Designing an antibody Fv against the cytochrome b/b6 iron-sulfur subunit

This site on the iron-sulfur cluster-binding subunit of a bacterial cytochrome b/b6 complex mixes charged side chains, exposed backbone and nonpolar patches. A binder has to cover the greasy parts while compensating the polar groups for the water they lose. Every structure and binding outcome here comes from computation, not experiment.

Target: MQASTRRTFLGYCLGAIALAGGAAATYPVFRYLAPQGESNSGSKVTFPETEIPPDGAKFFDFHGTTGVVVKTRAGGLMALSAVCTHLGCIVQWEKEKQDFLCPCHGGRFSADGSVLSGPPPKPLARLPLAVENGIVTIG

Starting Fv: VH: EVQLQQSGPELVKPGASVKMSCKASGYTFTDDEMHWNKQSHGKSLEWIGYIYPFFGITGYNHKFKGKATLTVDKSSSTAYMDVRTLTSEDSAVYYCGRYYFTGIDYWGQGTTLTVSS VL: DVLMTQTPLSLPVSLGDQASISCRSSQTLQLSDDMNLLEWYLQKPGQSPKLLIYKASNRFSGVPDRFSGSGSGTDFTLKISRVEAEDLGVYYCFQDLQLPLTFGGGTKLEIK

Co-folded model of the target and the binder:
């Protein structure tokens, strides 16, 4: 009785560990491979306006790319794609010049995304931005 | 040369839907926003919304949410606007326009929608 | 919503006159220093609108130099130094800073 019960008990324990391990291994893979398209195509990015630094920028993930929202020194808000139109580097906000710098080849964009200088062939794309009750919504 | 060719006039009954088109040529369709505007007879322009064709990202005037739906077909360089649950107040000329650089620099010729019982 | 108020609603002129059209916004249109996101469009009878002025003061390509835009913040002006027959129609201001994007009510430029 004892040896048979012990062997059966160890079998249940090993089976439980294997199931838990299998579930732990498959959950991240399933979660990672789960489609984001429906959620992204119908989803908006939201955050409190207070997360945007005064005279500064906040970067965020947007539909599998990088977006930026800037609050200029003058208090203006603008949401843009942060992807430089030259070769796809991520732009940086420069407080002193009130413009964006692409660090890869020195391209510059104004606060509205217009090309100021350098190799970029096109403006940064504008993203839909709304502010309601202190909440920023993009998308 | 940039051209936006809109679909022809529509005469429809109240309660129906209509889908109008705007075919773009002369630029890379996926690169620029397409904006839609409404103009009721003898009235000012009213902005409906825009679509960015690369991702299908849209921004709508709250007045038109649920009324208008903007889509694209990238393979044919065509933007669409679907207007549903039509009433006489939807009777207007509808314009598509390419937004580039800071303005709507090219406009379609307009699609006239008449909603009549 | 940003309310755009144009004055006058109708502007009768004689050919060769100077014309001045005002646009006032309910909120500032300034995005950054010396950048105001305001445009002017002309719609001639039976035609689609045409872009005239962008960022308050820049003439669009092919627009005659008799058209000039000025102003900042909430107050903007379009001037036509010598009105020609081809300038007749309805002028609209338009802000593209804040969604929803909004037009003014229009100013009809017409012969006295």
């Amino acid at each position: 009785m004892q040896a048979s019960t012990r062997r059966t008990f160890l079998g249940y324990c090993l089976g439980a560990i294997a199931l838990a391990g299998g579930a732990a291994a498959t959950y991240p893979v399933f979660r990672y491979l789960a489609p984001q398209g429906e959620s992204n195509s119908g989803s908006k990015v939201t955050f409190p306006e207070t997360e945007i630094p005064p005279d500064g920028a906040k970067f965020f993930d947007f539909h599998g790319t990088t977006g930026v929202v800037v609050k200029t020194r003058a208090g203006g808000l603008m949401a843009l794609s942060a992807v430089c139109t030259h070769l796809g580097c991520i732009v940086q906000w420069e407080k002193e010049k009130q413009d964006f710098l692409c660090p890869c080849h020195g391209g510059r964009f104004s606060a509205d995304g217009s090309v100021l200088s350098g190799p970029p062939p096109k403006p940064l794309a504008r993203l839909p931005l709304a502010v309601e009750n202190g909440i920023v919504t993009i998308g | 040369e940039v051209q936006l060719q809109q679909s022809g006039p529509e005469l429809v009954k109240p309660g129906a839907s209509v889908k109008m088109s705007c075919k773009a040529s002369g630029y890379t369709f996926t690169d620029d926003e397409m904006h839609w505007n409404k103009q009721s007879h003898g009235k000012s322009l009213e902005w409906i919304g825009y679509i960015y064709p690369f991702f299908g990202i849209t921004g709508y005037n709250h007045k038109f949410k649920g009324k208008a739906t903007l889509t694209v077909d990238k393979s044919s360089s065509t933007a669409y606007m679907d207007v549903r649950t039509l009433t006489s107040e939807d009777s207007a000329v509808y314009y598509c326009g390419r937004y580039y650089f800071t303005g709507i620099d090219y406009w379609g010729q307009g699609t006239t929608l008449t909603v009549s019982s | 919503d940003v309310l755009m108020t144009q004055t006058p609603l109708s502007l009768p002129v004689s050919l060769g006159d100077q014309a001045s059209i005002s646009c006032r916004s309910s909120q500032t249109l300034q995005l950054s220093d010396d950048m105001n996101l305001l445009e002017w469009y002309l719609q001639k009878p039976g035609q689609s609108p045409k872009l005239l002025i962008y960022k308050a003061s820049n003439r669009f390509s092919g627009v005659p130099d008799r058209f000039s835009g000025s102003g900042s913040g909430t107050d903007f002006t379009l001037k036509i130094s010598r009105v020609e027959a081809e300038d007749l129609g309805v002028y609209y201001c338009f802000q593209d800073l804040q969604l929803p994007l909004t037009f003014g009510g229009g100013t009809k430029l017409e012969i006295k």

Numbering is sequential along each chain, not by an antibody scheme. Binder residues are marked heavy or light, and unmarked residues are the target's. The reference is the best design so far, initially the starting Fv.

Trial 1 is light S32W, at a CDR-L1 serine resting against T72. Compared with the reference, it is predicted to reduce affinity sharply and is dropped. The variant has no reliable binding pose, so crowding by the much larger indole is only an inference.

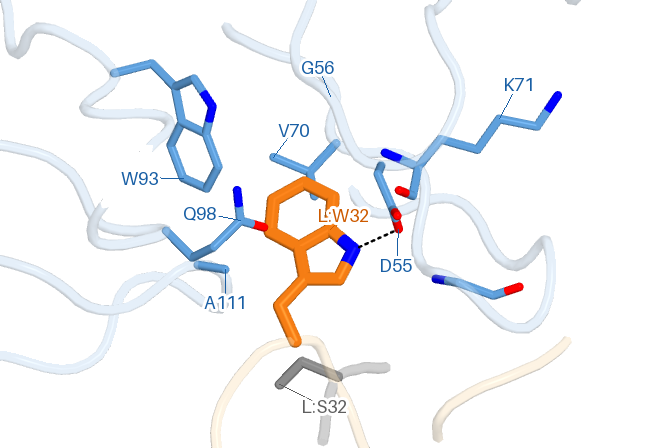
Light S32W with target V70, K71 and R73, showing the old side chain in gray, the new one in orange and target residues in blue. The close-ups each come from a single predicted structure, whose polar contacts are dashed; only those that persist from model to model count as bonds in the text.

Trial 2, light K55E, reverses the charge of a CDR-L2 lysine that forms a salt bridge with D112 and a hydrogen bond with S114. The affinity prediction is a steep decline, so the reference stands. No dependable pose emerges, plausibly because the new carboxylate repels D112.

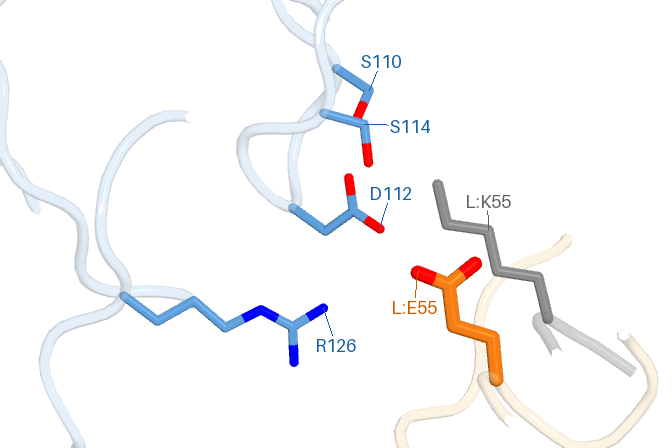
Light K55E with target D112, S114 and R126.

Trial 3 is light L97I + light L99Q, both in CDR-L3. The first leucine grazes L77 and M78, while the second lies against P128 and L129. Modelled binding strength is higher, and the pair becomes the reference. Light I97 keeps the same faint contacts, and light Q99 retains only P128. These contacts do not explain the gain, and neither swap can be credited alone.

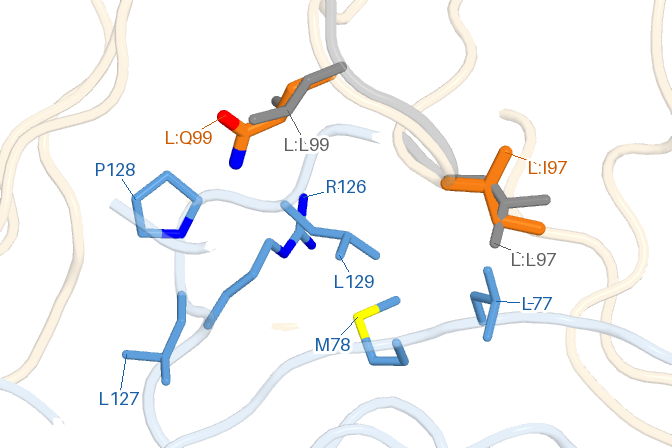
Light L97I + light L99Q with target L77, M78, P128 and L129.

Trial 4 is heavy F101L + light I97T. The CDR-H3 phenylalanine touches S114, and the isoleucine skims L77 and M78. The pair is predicted to reduce affinity and is not kept. Heavy L101 reaches D112, S114 and P123, and light T97 brushes L77 and L129. Light Q99 gains a backbone hydrogen bond with L129, while light K55 loses its bond to S114. That mixed exchange singles out neither swap.

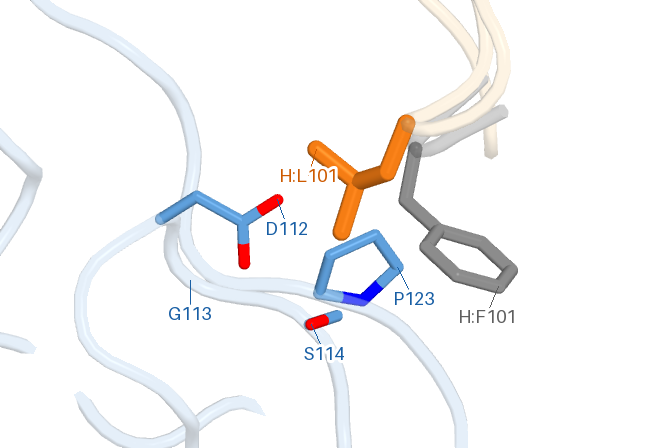
Heavy F101L with target D112, S114 and P123.

Trial 5 is light L31Y + light L37N, in CDR-L1. Light L31 nestles among G76, M78, A111 and D112, its backbone hydrogen-bonded to T72, whereas light L37 only grazes M78 and D112. The computed result is a large drop in affinity, and both swaps are discarded. The variant cannot be placed reliably. Tyrosine may be too big for the leucine's niche, though the asparagine could also contribute.

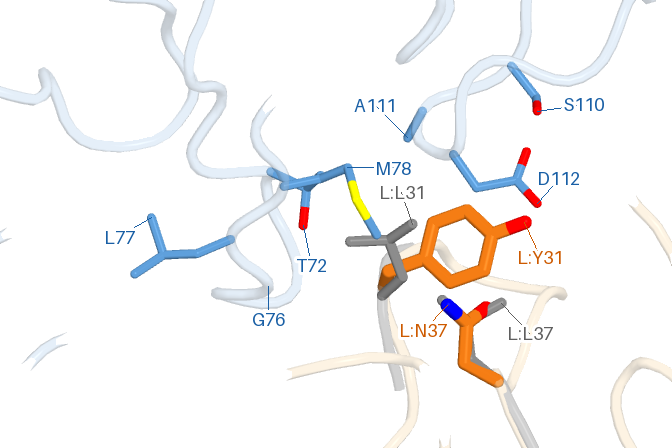
Light L31Y + light L37N laid onto the earlier design's pose, with target T72, G76, M78, A111 and D112.

Trial 6 is heavy E33Q, in CDR-H1. This glutamate forms a salt bridge with R126 in the starting design but hardly reaches it in the current reference. Predicted binding strength is far higher, making this the new reference. Heavy Q33 hydrogen-bonds to the R126 backbone and leans on P128. The pose shifts, bringing heavy F55 against F62, T65 and L127, while heavy D31, heavy Y52 and heavy I57 give up packing with K122, A125 and P128, respectively. An amide probably suits this spot because it can donate a hydrogen bond and costs less to bury than a carboxylate.

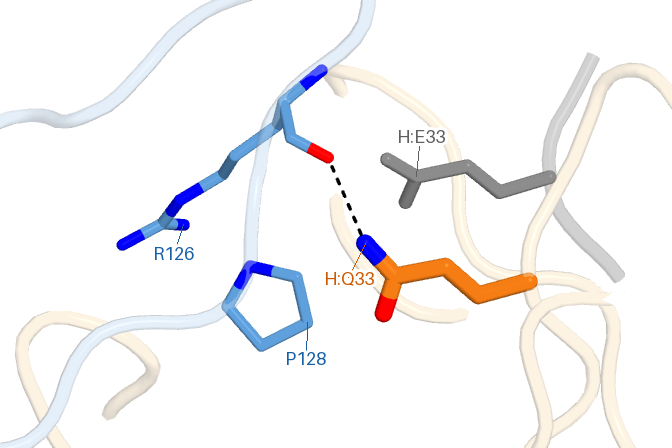
Heavy E33Q with target R126 and P128.

Trial 7, heavy F101Y, adds a hydroxyl to a ring that now rests on P123. It is predicted to leave affinity about the same, so phenylalanine stays. Tyrosine touches S114 as well as P123, suggesting room for the hydroxyl but little use for it.

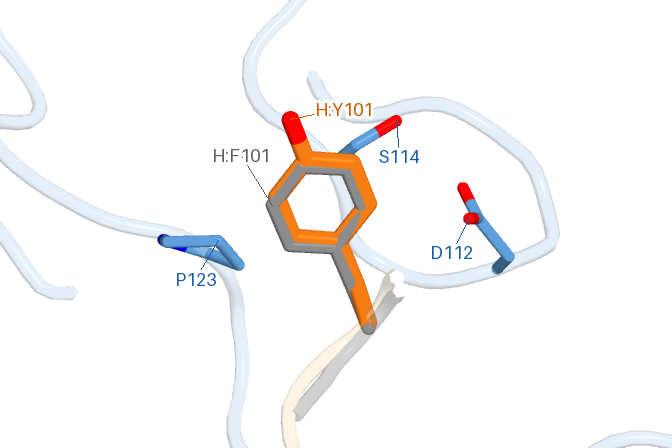
Heavy F101Y with target D112, S114 and P123.

Trial 8 is heavy Y50M + heavy G56Y, in CDR-H2. The tyrosine contacts P128 and hydrogen-bonds to the G139 backbone, while the glycine has no lasting target contact. The affinity prediction is a large decline, and the pair is rejected. Heavy M50 keeps P128 but lacks the hydrogen bond, and heavy Y56 finds no steady partner. Nearby packing rearranges, with heavy Q33 leaving P128 as heavy I57 and light Q99 meet it. The lost bond could be responsible, as could loop strain from replacing glycine.

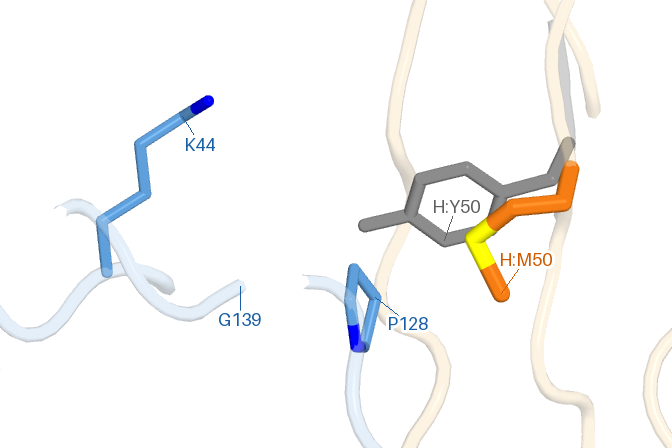
Heavy Y50M with target K44, P128 and G139.

Trial 9, heavy Y52G, removes a CDR-H2 side chain lying against P128. Modelled binding is far weaker than for the reference, which is retained. No trustworthy pose is found. Glycine likely leaves a gap over the proline and loosens the loop.

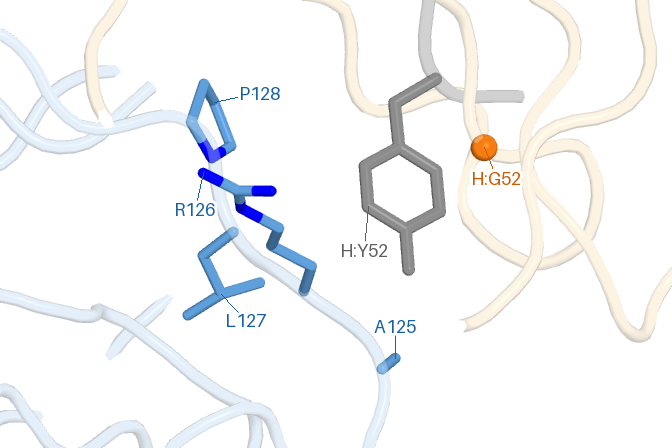
Heavy Y52G with target A125, R126, L127 and P128.

Trial 10 is light Q99M, where the glutamine now makes a backbone-to-backbone hydrogen bond with L129. The swap is predicted to roughly preserve affinity and is not carried forward. Methionine keeps that bond, which needs no particular side chain, and adds contact with P128, L129 and A130. The extra packing apparently brings no net benefit.

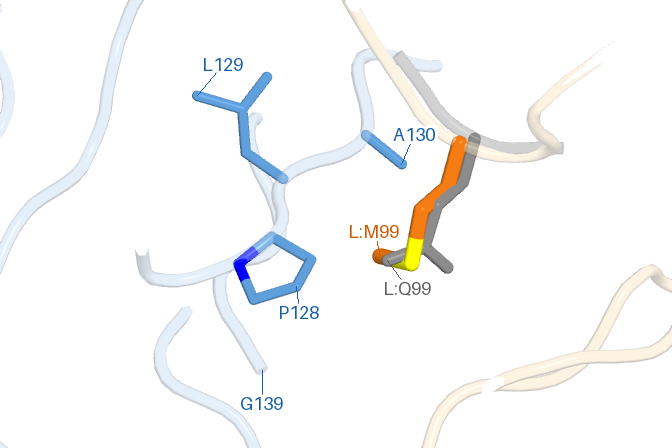
Light Q99M with target P128, L129 and A130.

Trial 11, heavy Q33M, replaces the glutamine that bonds to the R126 backbone and touches P128. The computed outcome is a decline in affinity, so glutamine stays. Methionine still meets P128, but the R126 bond disappears, as does the one between light Q99 and L129. Together with the glutamate result, this suggests the position wants hydrogen bonding as well as neutrality.

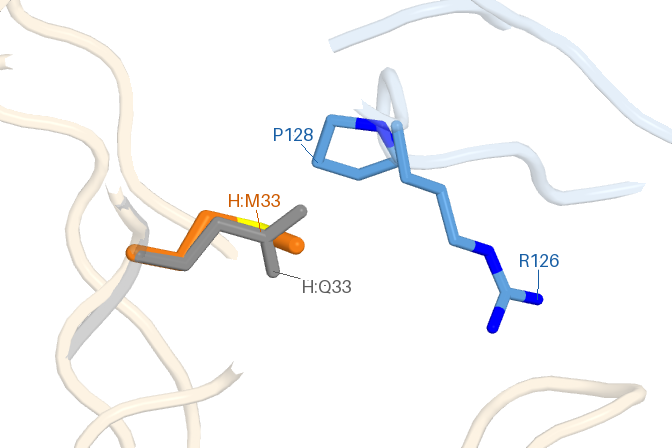
Heavy Q33M with target R126 and P128, the old binder laid onto the new pose.

Trial 12 is heavy Y52I + light K55N. The tyrosine sits against P128, and the lysine lies alongside D112 in a salt bridge. Predicted binding strength is higher, and both swaps enter the reference. Heavy I52 covers P128 and G139, and light N55 hydrogen-bonds to D112. Heavy Y50 and heavy I57 pick up K44, and the heavy F101 backbone bonds to R126. In exchange, light D96 loses its backbone bond to R126, and heavy F55 leaves T65 and L127. Isoleucine seems to supply packing that glycine cannot, and asparagine avoids glutamate's like charge, but their contributions are not separated.

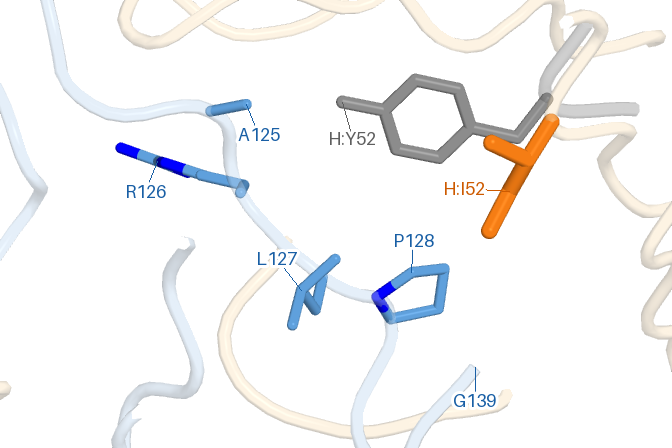
Heavy Y52I with target R126, P128 and G139.

Trial 13 is heavy D31I + light D96S, replacing aspartates in CDR-H1 and CDR-L3 that form salt bridges with K122 and R126, respectively. The pair is predicted to reduce affinity greatly and is dropped. No pose is well supported. Losing both charge pairs is the likely cause, although one may matter more than the other.

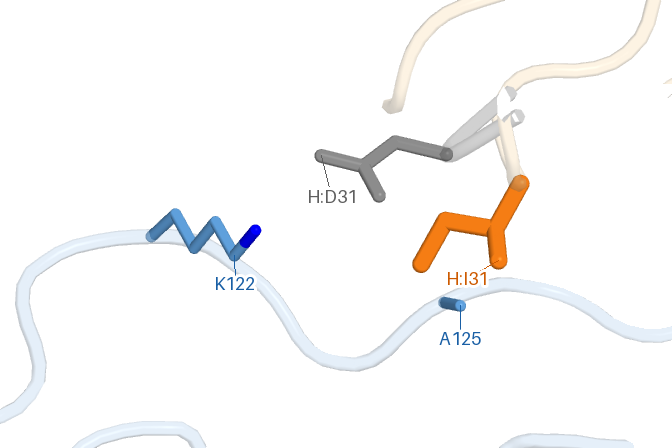
Heavy D31I laid onto the earlier design's pose, with target K122 and A125.

Trial 14 is light N55K + light Q99A. The asparagine hydrogen-bonds to D112, and the glutamine now touches A130. The affinity prediction is a decline, so the reference holds. Light K55 regains its D112 salt bridge and S114 bond but sits near the positive R126, and light A99 bonds to L129 through the backbone. Heavy Y50 loses its bonds to K44 and G139, heavy Q33 leaves P128, and heavy K65 approaches K44. Repulsion and lost bonds may outweigh the restored bridge, though either swap could be behind the decline.

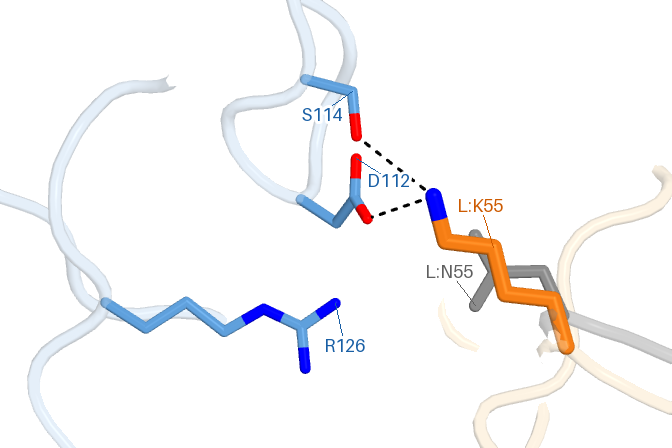
Light N55K with target D112, S114 and R126.

Trial 15 is light L31S, shrinking the leucine that sits among G76, L77, M78, A111 and D112 and bonds to T72 through its backbone. Modelled binding is far weaker, and leucine stays. The variant has no convincing pose. Serine could offer the same backbone bond, so the loss probably reflects missing nonpolar bulk.

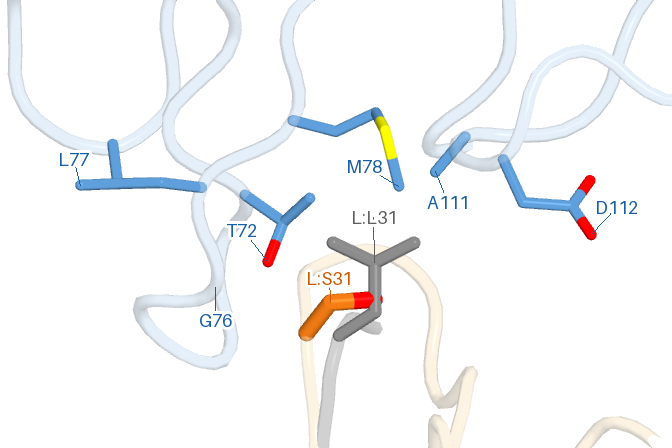
Light L31S laid onto the earlier design's pose, with target T72, G76, L77, M78, A111 and D112.

The best design overall comes from trial 12 and is predicted to bind far better than the start, with a confidently modelled interface. It carries heavy E33Q + heavy Y52I + light K55N + light L97I + light L99Q.

Final Fv: VH: EVQLQQSGPELVKPGASVKMSCKASGYTFTDDQMHWNKQSHGKSLEWIGYIIPFFGITGYNHKFKGKATLTVDKSSSTAYMDVRTLTSEDSAVYYCGRYYFTGIDYWGQGTTLTVSS VL: DVLMTQTPLSLPVSLGDQASISCRSSQTLQLSDDMNLLEWYLQKPGQSPKLLIYNASNRFSGVPDRFSGSGSGTDFTLKISRVEAEDLGVYYCFQDIQQPLTFGGGTKLEIK

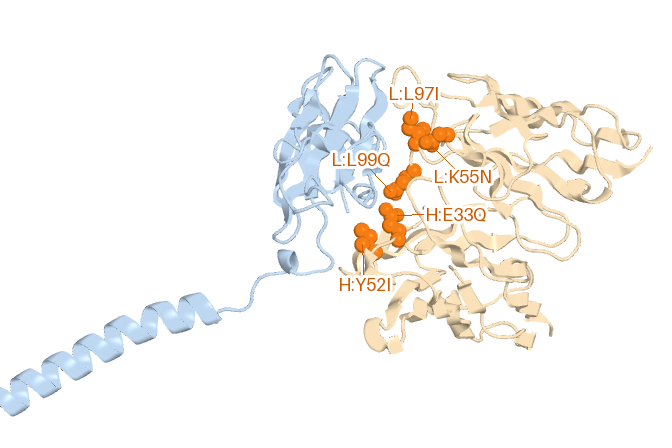
The whole final complex, with the target pale blue, the binder pale orange and side chains that differ from the start as orange spheres.

Around R126, P128 and G139, the predictions favor hydrogen bonding backed by nonpolar packing. The clearest preference is glutamine at heavy 33, over both glutamate and methionine. Beside it, they favor a substantial hydrophobic side chain such as isoleucine at heavy 52 and, on paired evidence only, keeping heavy Y50 and heavy G56. At the patch around M78 and A111, they favor leucine at light 31 next to a small residue at light 32.

Among the charged contacts, the predictions favor keeping heavy D31 and light D96 opposite K122 and R126, and a neutral asparagine at light 55 facing D112, though these choices also rest on paired swaps. Heavy 101 accepts phenylalanine or tyrosine, and light 99 glutamine or methionine. The things to avoid are an acid facing D112, a bulky ring at light 32, and stripping the side chain bulk from light 31 or heavy 52.